Designing a minibinder against an ECF sigma-24 subunit

The target, an ECF-subfamily sigma-24 subunit of RNA polymerase from Bacillota: MTPATNQRHPDAELSFAELYDLYFAPVNRYLRYRLDSVWDADDLTTTVFMKALENFHKYRGDGPFAAWIFRITHNVYVDYMRGRREYAGNDVLLELAATSDGGPEEQILQGEELRKLRQLLRDLAPDYRDVVALRYAGDLKFAQIAQVLGKTESAVRMLHHRALKQLRSKYAAREGGMPDAGK

The starting binder, 91 residues long: GKYRKEFAEVLKKEGPEESSLEPLEEMAKAALEELKKKDNEEVVKDMLEVFEDYAMAAGGDPEFKKEILEVAEEFLKKLEEIREKKEKKKQ

The two are predicted to dock like this:
């Protein structure tokens, strides 16, 4: 035993019911962001919490519950998408379940900009999409994203940087193309 | 399995909107009695599917889903107790 084991993350002192109250909305928002169907997103949210409950004894409080539950969420999402490849359902327009990490003013003003951003995100490589979604829809820190994806924090920071660079480039291209028609 | 089929019949007669957890709790108790006699992973999977089916049928009601998950949590705790007792008897 080390001194660090005496300082378990505060989430470990909460019951599963209390953690459910804290994390239902973040997980549901993330899945609604990633998926084209609100119905599927709500069903997968249930699956995530059933799996979390089944494995709750494995949560030792080594870190925030957020990283732990989002690893389950990511795995459920990946399994779902693997089953959907036969249908090519990834191309269906998604309703946005989560907003950008901007302030309330951006949320209020973002109706059309949100649709544009969803389109740009759809075009990203899978690793870029995963990092961006976990960062902005999942509200995770880079160290937590690294735990979720099984990557180093350095790799996550590099993927995030490259993803933002690609998004800026694609956004600038749309702004600089035909301004009002047939893009 | 047989528990999932029984539960589907309960849902046909009374939707989850009846808000009674008694059928679910009774089914969980019956499964635990079966598992006391013989540990059977198929029975455990069957009951986990029942809890998930019920929670999905609750639609967008996070509070009712939470109540269902609390029944599932008690089931899993009692299952762990059963398995620990069986391990100690083998030692």
């Amino acid at each position: 035993m080390t001194p660090a084991t005496n300082q378990r993350h505060p989430d470990a002192e909460l019951s599963f019911a209390e953690l459910y109250d804290l994390y239902f909305a973040p997980v549901n928002r993330y899945l609604r962001y990633r998926l084209d169907s609100v119905w599927d997103a709500d069903d997968l949210t249930t699956t995530v919490f059933m799996k979390a409950l089944e494995n709750f004894h494995k949560y030792r409080g080594d870190g925030p519950f957020a990283a732990w539950i989002f690893r389950i969420t990511h795995n459920v999402y990946v399994d779902y998408m693997r089953g959907r490849r036969e249908y090519a359902g990834n191309d269906v327009l998604l309703e946005l379940a989560a907003t950008s990490d901007g302030g309330p003013e951006e949320q209020i003003l973002q109706g059309e900009e949100l649709r544009k951003l969803r389109q740009l995100l759809r075009d990203l490589a899978p690793d870029y999409r995963d990092v961006v979604a976990l960062r902005y829809a999942g509200d995770l820190k880079f160290a937590q994203i690294a735990q979720v994806l099984g990557k180093t924090e350095s790799a996550v920071r590099m993927l995030h940087h490259r993803a933002l660079k690609q998004l800026r480039s694609k956004y600038a291209a749309r702004e600089g193309g035909m301004p009002d028609a047939g893009k | 399995g047989k528990y999932r089929k029984e539960f589907a019949e309960v849902l046909k007669k009374e939707g989850p909107e009846e808000s009674s957890l008694e059928p679910l709790e009774e089914m969980a108790k019956a499964a635990l009695e079966e598992l006391k006699k013989k540990d059977n992973e198929e029975v455990v999977k069957d009951m986990l599917e029942v809890f998930e089916d019920y929670a999905m049928a609750a639609g967008g009601d996070p509070e009712f889903k939470k109540e269902i998950l609390e029944v599932a949590e008690e089931f899993l705790k009692k299952l762990e107790e059963i398995r620990e007792k069986k391990e100690k008897k083998k030692q």

The site is a helical surface where the target's Tyr20, Phe24, Met50 and Leu53 lie among polar residues, including Asp21, Asp43, Thr46, Thr47 and Glu54. The binder meets it with its third and fourth helices. Every structure and outcome here is a computed prediction, untested by experiment. All replacements are in the binder, and each variant is made from and compared with the current lead, initially the starting design.

Would changing proline 62 to isoleucine, lysine 66 to tryptophan and leucine 76 to tyrosine give a stronger or a weaker candidate? Far weaker, the prediction suggests. In the current lead, these fourth-helix residues meet the target's Tyr20 and Phe24 (Pro62), Ala17, Tyr20 and Asp21 (Lys66), and Leu53 (Leu76). The variant has no reliable placement. Tryptophan cannot keep lysine's salt bridge to Asp21, though any of the replacements could contribute.

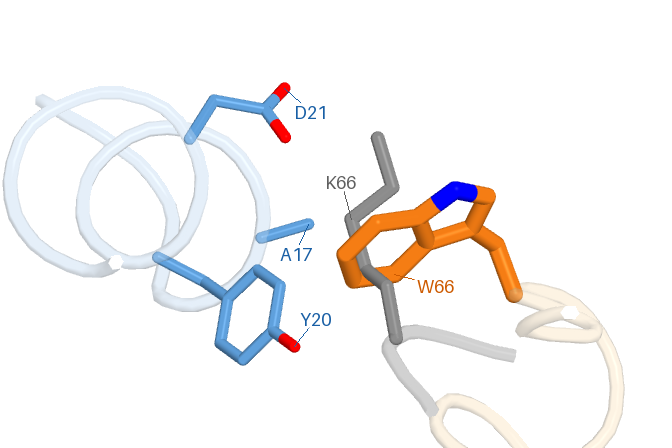
Lysine 66 to tryptophan, overlaid on the earlier pose, with the old side chain gray, the new one orange and target residues Ala17, Tyr20 and Asp21 blue. In every panel, a dashed line is a polar contact in that particular model; a bond that most other predictions lack is treated as absent in the text.

How does methionine 27 to isoleucine alter the way the binder recognises the target? Predicted recognition improves, and this becomes the current lead. Neither side chain at this second-helix position keeps contact with the target, so the contacts do not explain the gain.

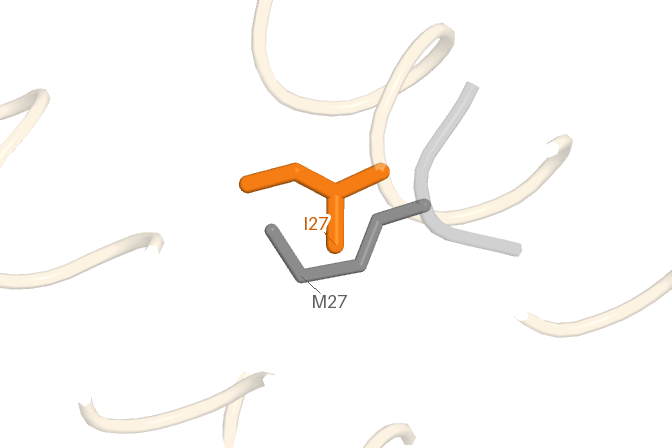
Methionine 27 to isoleucine, with no target residue near enough to show.

How would you characterise the impact of phenylalanine 7 to methionine, isoleucine 27 back to methionine and proline 62 to arginine? The modelled bound state is stabilised, and all three carry forward. Binder positions 7 and 27 make no lasting target contact. Arg62 keeps proline's backbone hydrogen bond to target Tyr20 and its contact with Phe24, while binder Leu69 now also reaches target Phe49. That extra packing may help, but no single replacement can be credited.

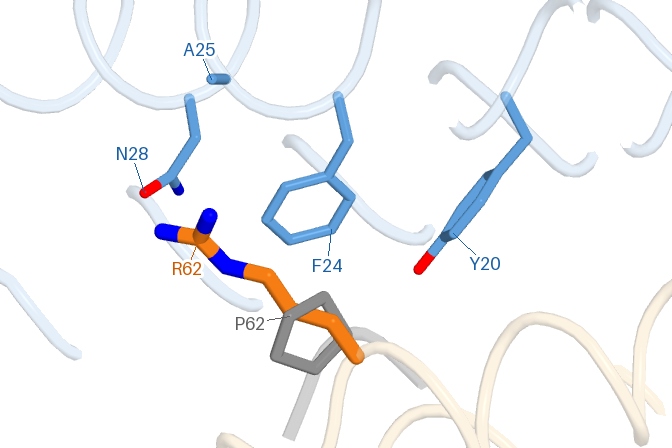
Proline 62 to arginine, beside target Tyr20, Phe24, Ala25 and Asn28.

Is changing alanine 55 to tyrosine, leucine 69 to valine and leucine 76 to isoleucine bad news for binding? Yes, predicted binding is far worse. Binder Ala55 only grazes target Thr46, while Leu69 rests against target Tyr20, Phe49 and Met50, and Leu76 against Leu53. No dependable complex emerges. Tyrosine may crowd the interface, and the beta-branched replacements may fit less well than leucine.

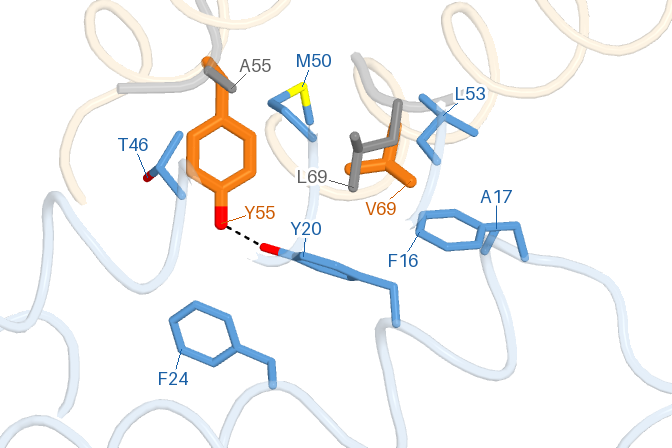
Leucine 69 to valine and alanine 55 to tyrosine, among target residues including Tyr20, Thr46 and Met50.

Does changing glutamate 52 to proline, glycine 60 to alanine and glutamate 70 to lysine improve complementarity? No, computed binding worsens greatly, leaving the binder's position uncertain. Binder Glu52 hydrogen-bonds to target Thr47 and touches Met50, Glu70 meets target Ala17, and Gly60 lies in a loop without a steady partner. Proline is a plausible culprit, since it removes the hydrogen-bonding side chain and tends to break helices.

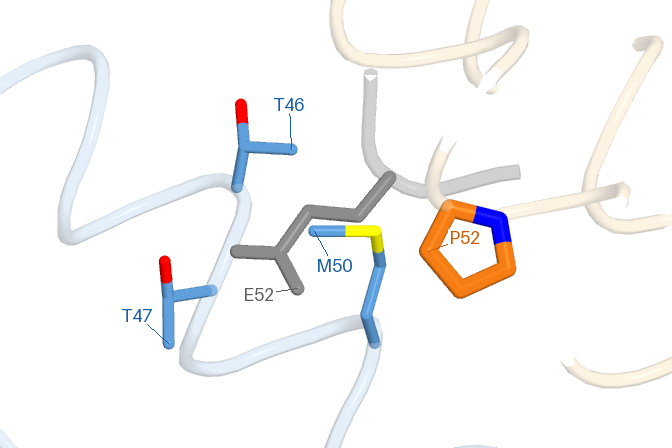
Glutamate 52 to proline, near target Thr46, Thr47 and Met50.

Would phenylalanine 51 to lysine, glutamate 52 to methionine and leucine 69 to asparagine make a stronger or a weaker candidate? Much weaker, by prediction. The original residues all touch target Met50, and the variant finds no convincing fit. Putting lysine and asparagine in place of hydrophobic side chains probably spoils that cluster, and binder Met52 is a poor substitute for glutamate's hydrogen bond to target Thr47.

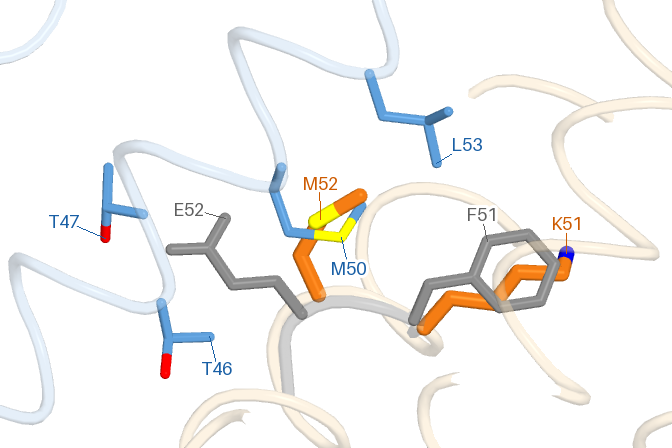
Glutamate 52 to methionine and phenylalanine 51 to lysine, overlaid on the earlier pose by target Thr46, Thr47, Met50 and Leu53.

How do methionine 56 to glycine and lysine 66 to isoleucine alter recognition? It is predicted to worsen sharply. Binder Met56 lies against target Asp43 and Thr46, and Lys66 pairs with target Asp21. The new contacts cannot be assigned with confidence, but glycine removes a side chain and may loosen the third helix, while isoleucine cannot form a salt bridge.

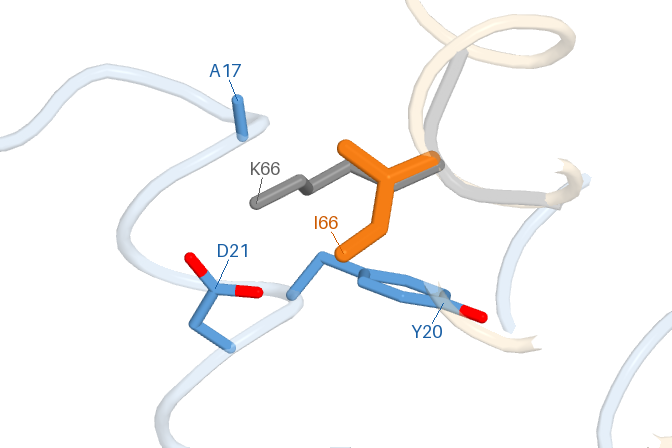
Lysine 66 to isoleucine, overlaid on the earlier pose by target Ala17, Tyr20 and Asp21.

What impact does phenylalanine 51 to glutamine have on the bound state? It is strongly destabilised in the model. The binder's ring sits against target Met50, and with glutamine no trustworthy arrangement is found. Aromatic rings pair well with methionine's sulfur-containing side chain, and this lone replacement suggests that a polar amide cannot do the same job.

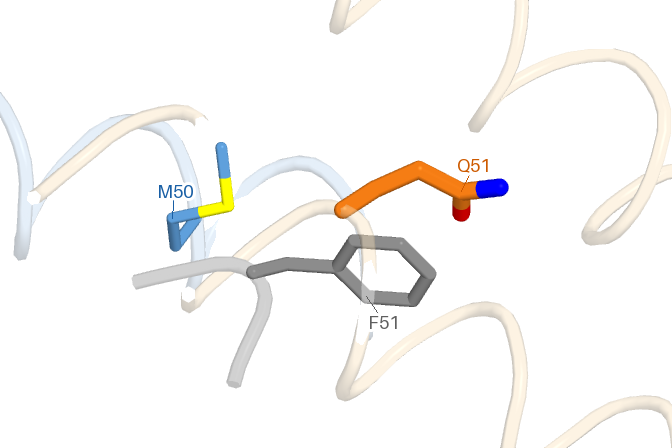
Phenylalanine 51 to glutamine, beside target Met50.

Is changing glycine 59 to arginine and glutamate 80 to asparagine bad news for binding? No, the prediction is good news, and this becomes the current lead. Where the binder's loop glycine has no steady partner, Arg59 lies against target Trp39 and forms a salt bridge with Asp43. Binder Arg62 also gains a hydrogen bond to the backbone of target Asp21, while position 80 stays out of regular contact. Arginine suits an aromatic ring beside an acid, so Arg59 offers a plausible explanation, although its effect is not isolated.

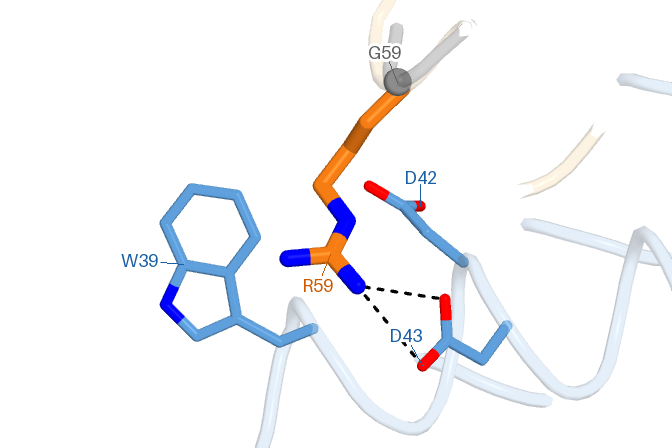
Glycine 59 to arginine, near target Trp39, Asp42 and Asp43.

Does leucine 48 to alanine improve complementarity at the interface? No, predicted binding worsens. Leu48, in the binder's third helix, leans on target Glu54, which alanine scarcely reaches. The lost packing apparently outweighs a contact gained between binder Glu70 and target Ala17.

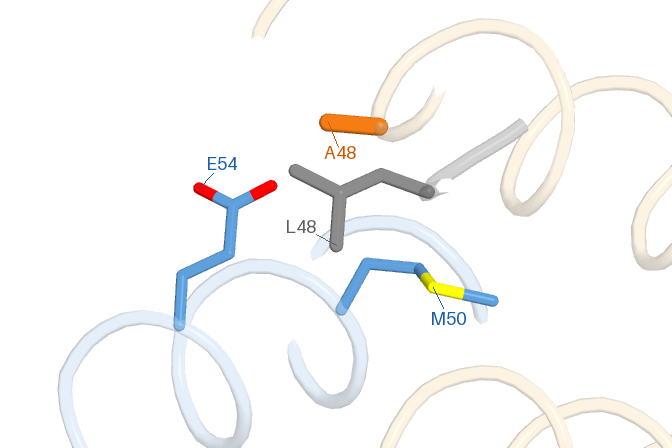
Leucine 48 to alanine, near target Met50 and Glu54.

Would leucine 69 to lysine, alanine 72 to asparagine and glutamate 73 to serine give a stronger or a weaker candidate? A far weaker one is expected. Binder Leu69 nestles among target Tyr20, Phe49 and Met50, while Glu73 and, marginally, Ala72 touch target Leu53. The variant cannot be placed reliably. Burying lysine's charge among hydrophobic groups is probably costly, though the other replacements may also matter.

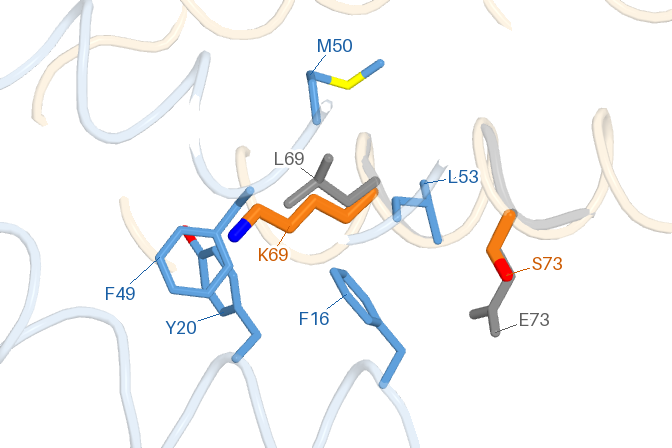
Leucine 69 to lysine and glutamate 73 to serine, overlaid on the earlier pose by target Tyr20, Phe49, Met50 and Leu53.

How does alanine 55 to histidine alter recognition of the target? Modelled recognition becomes much worse. Alanine only brushes target Thr46, whereas histidine presses against and hydrogen-bonds to both Tyr20 and Thr46. However, binder Glu52 loses its packing against target Thr47, and binder Arg62 loses its hydrogen bonds to Tyr20 and Asp21. The larger residue seems to act as a wedge, gaining local contacts at its neighbours' expense.

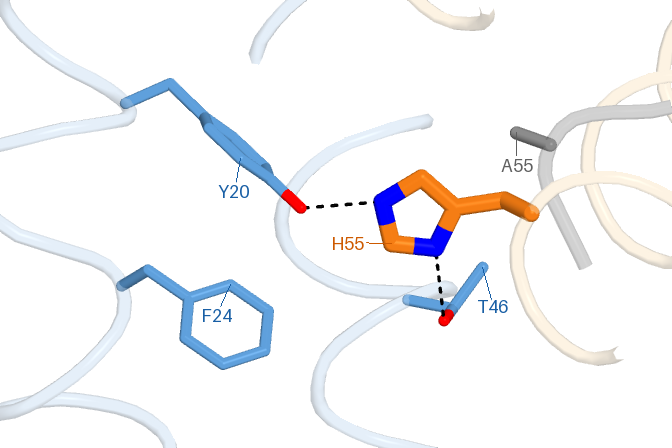
Alanine 55 to histidine, among target Tyr20, Phe24 and Thr46.

How would you describe the impact of phenylalanine 51 to methionine and methionine 56 to alanine? The computed bound state is greatly destabilised, with no well-defined placement. The variant gives up the ring that meets target Met50 and shortens the side chain that reaches target Asp43 and Thr46. Both changes may thin the third helix's packing, and their effects cannot be separated.

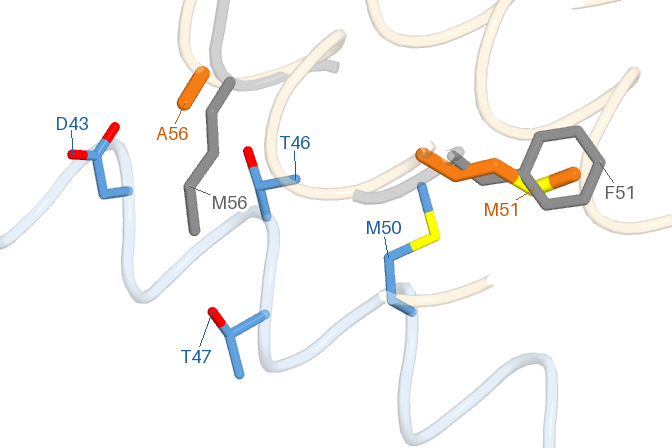
Methionine 56 to alanine and phenylalanine 51 to methionine, near target Asp43, Thr46, Thr47 and Met50.

Is phenylalanine 51 to alanine bad news for binding? Yes, very bad news, according to the prediction. Alanine keeps only a trace of the ring's contact with target Met50. Since glutamine also fares badly here, the position appears to need both bulk and hydrophobic character.

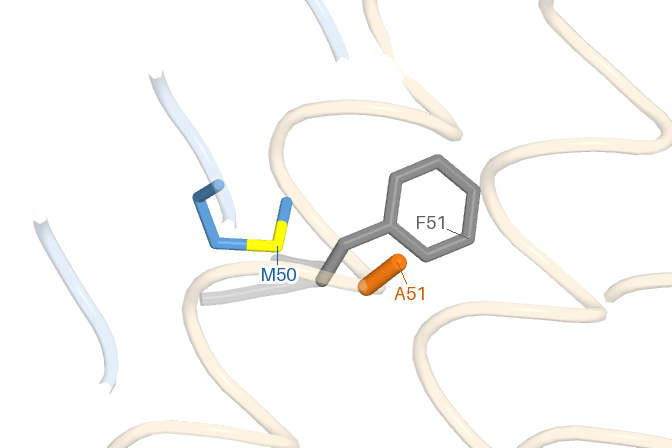
Phenylalanine 51 to alanine, beside target Met50.

Do lysine 66 to glutamine and leucine 69 to lysine improve complementarity? No, predicted binding falls steeply. The binder adopts a different pose, in which neither new residue holds a target contact. Losing the salt bridge to target Asp21 and bringing a charge toward Tyr20, Phe49 and Met50 probably makes the original arrangement unfavourable.

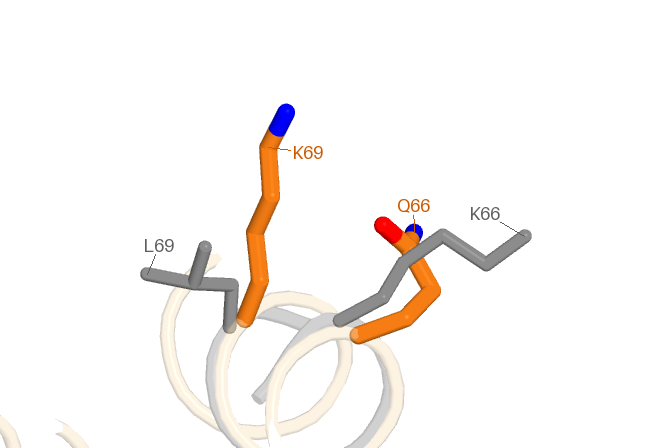
Leucine 69 to lysine and lysine 66 to glutamine, with the old binder overlaid on the new pose and no target residue near enough to show.

Would the leucine 76 to tyrosine variant be a stronger or a weaker candidate? Far weaker, as modelled. Tyrosine touches target Leu53 as leucine does, and binder Glu70 gains a contact with target Ala17, so the contacts do not explain the drop. The bigger, flatter side chain may simply fit less well.

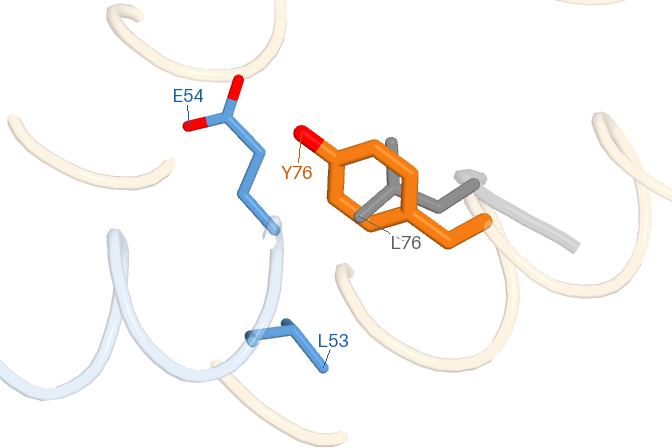
Leucine 76 to tyrosine, near target Leu53 and Glu54.

How does leucine 76 to asparagine alter recognition? It worsens greatly in the prediction. Asparagine hardly reaches target Leu53, leucine's partner, and binder Glu52 loses packing against target Thr47, although binder Glu70 gains contact with target Ala17. Together with the tyrosine result, this suggests a preference for a medium-sized aliphatic side chain.

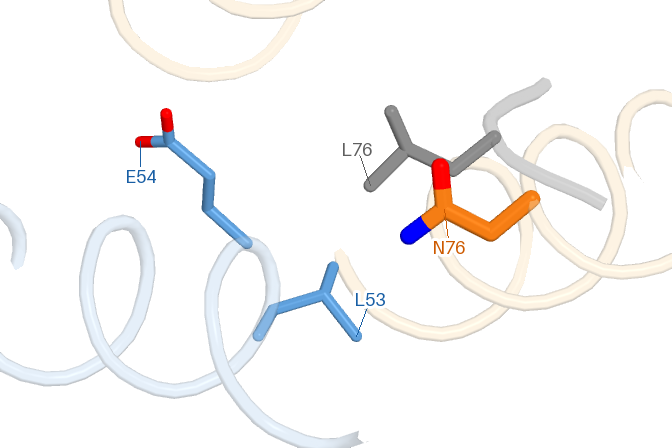
Leucine 76 to asparagine, near target Leu53 and Glu54.

The best design overall is the variant that introduces Arg59 and Asn80: GKYRKEMAEVLKKEGPEESSLEPLEEMAKAALEELKKKDNEEVVKDMLEVFEDYAMAARGDREFKKEILEVAEEFLKKLNEIREKKEKKKQ

It also carries Met7 and Arg62, with position 27 back at its original methionine. It is predicted to be a far better binder than the starting design, and its interface is modelled with confidence.

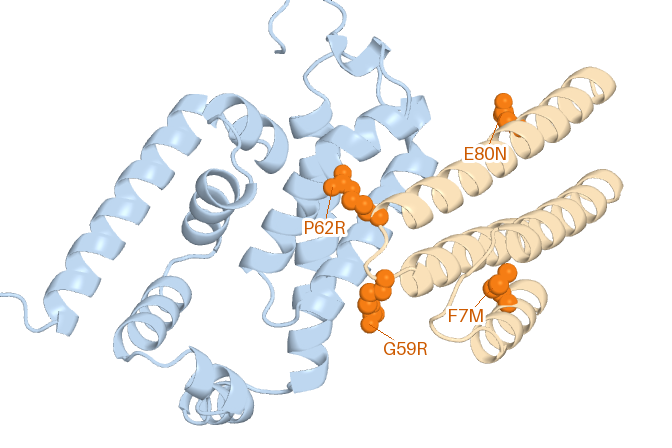
The final complex, with the target pale blue, the binder pale orange and side chains that differ from the start as orange spheres.

For this target, the predictions favour a hydrophobic centre on the binder: a large aromatic residue at 51 against target Met50, leucine at 69 among target Tyr20, Phe49 and Met50, and leucine at 76 against target Leu53. Binder Leu48 adds useful packing against target Glu54. The evidence for positions 48, 51 and 76 includes single replacements, while that for 69 comes only from combinations.

Around that centre, the favoured design places Met56 against target Asp43 and Thr46, with Glu52 and Lys65 hydrogen-bonding to target Thr47 and Thr46, respectively. Long, positively charged side chains meet the target's aromatic and acidic pairs: Arg59 at Trp39 and Asp43, Arg62 at Phe24 and the Asp21 backbone, and Lys66 at Tyr20 and Asp21. None of these is varied alone. The predictions argue against shrinking the central residues or making them polar, and against bulk at binder position 55 even when it adds hydrogen bonds. More tentatively, they discourage proline or glycine in the third helix and the loss of the charge at binder position 66.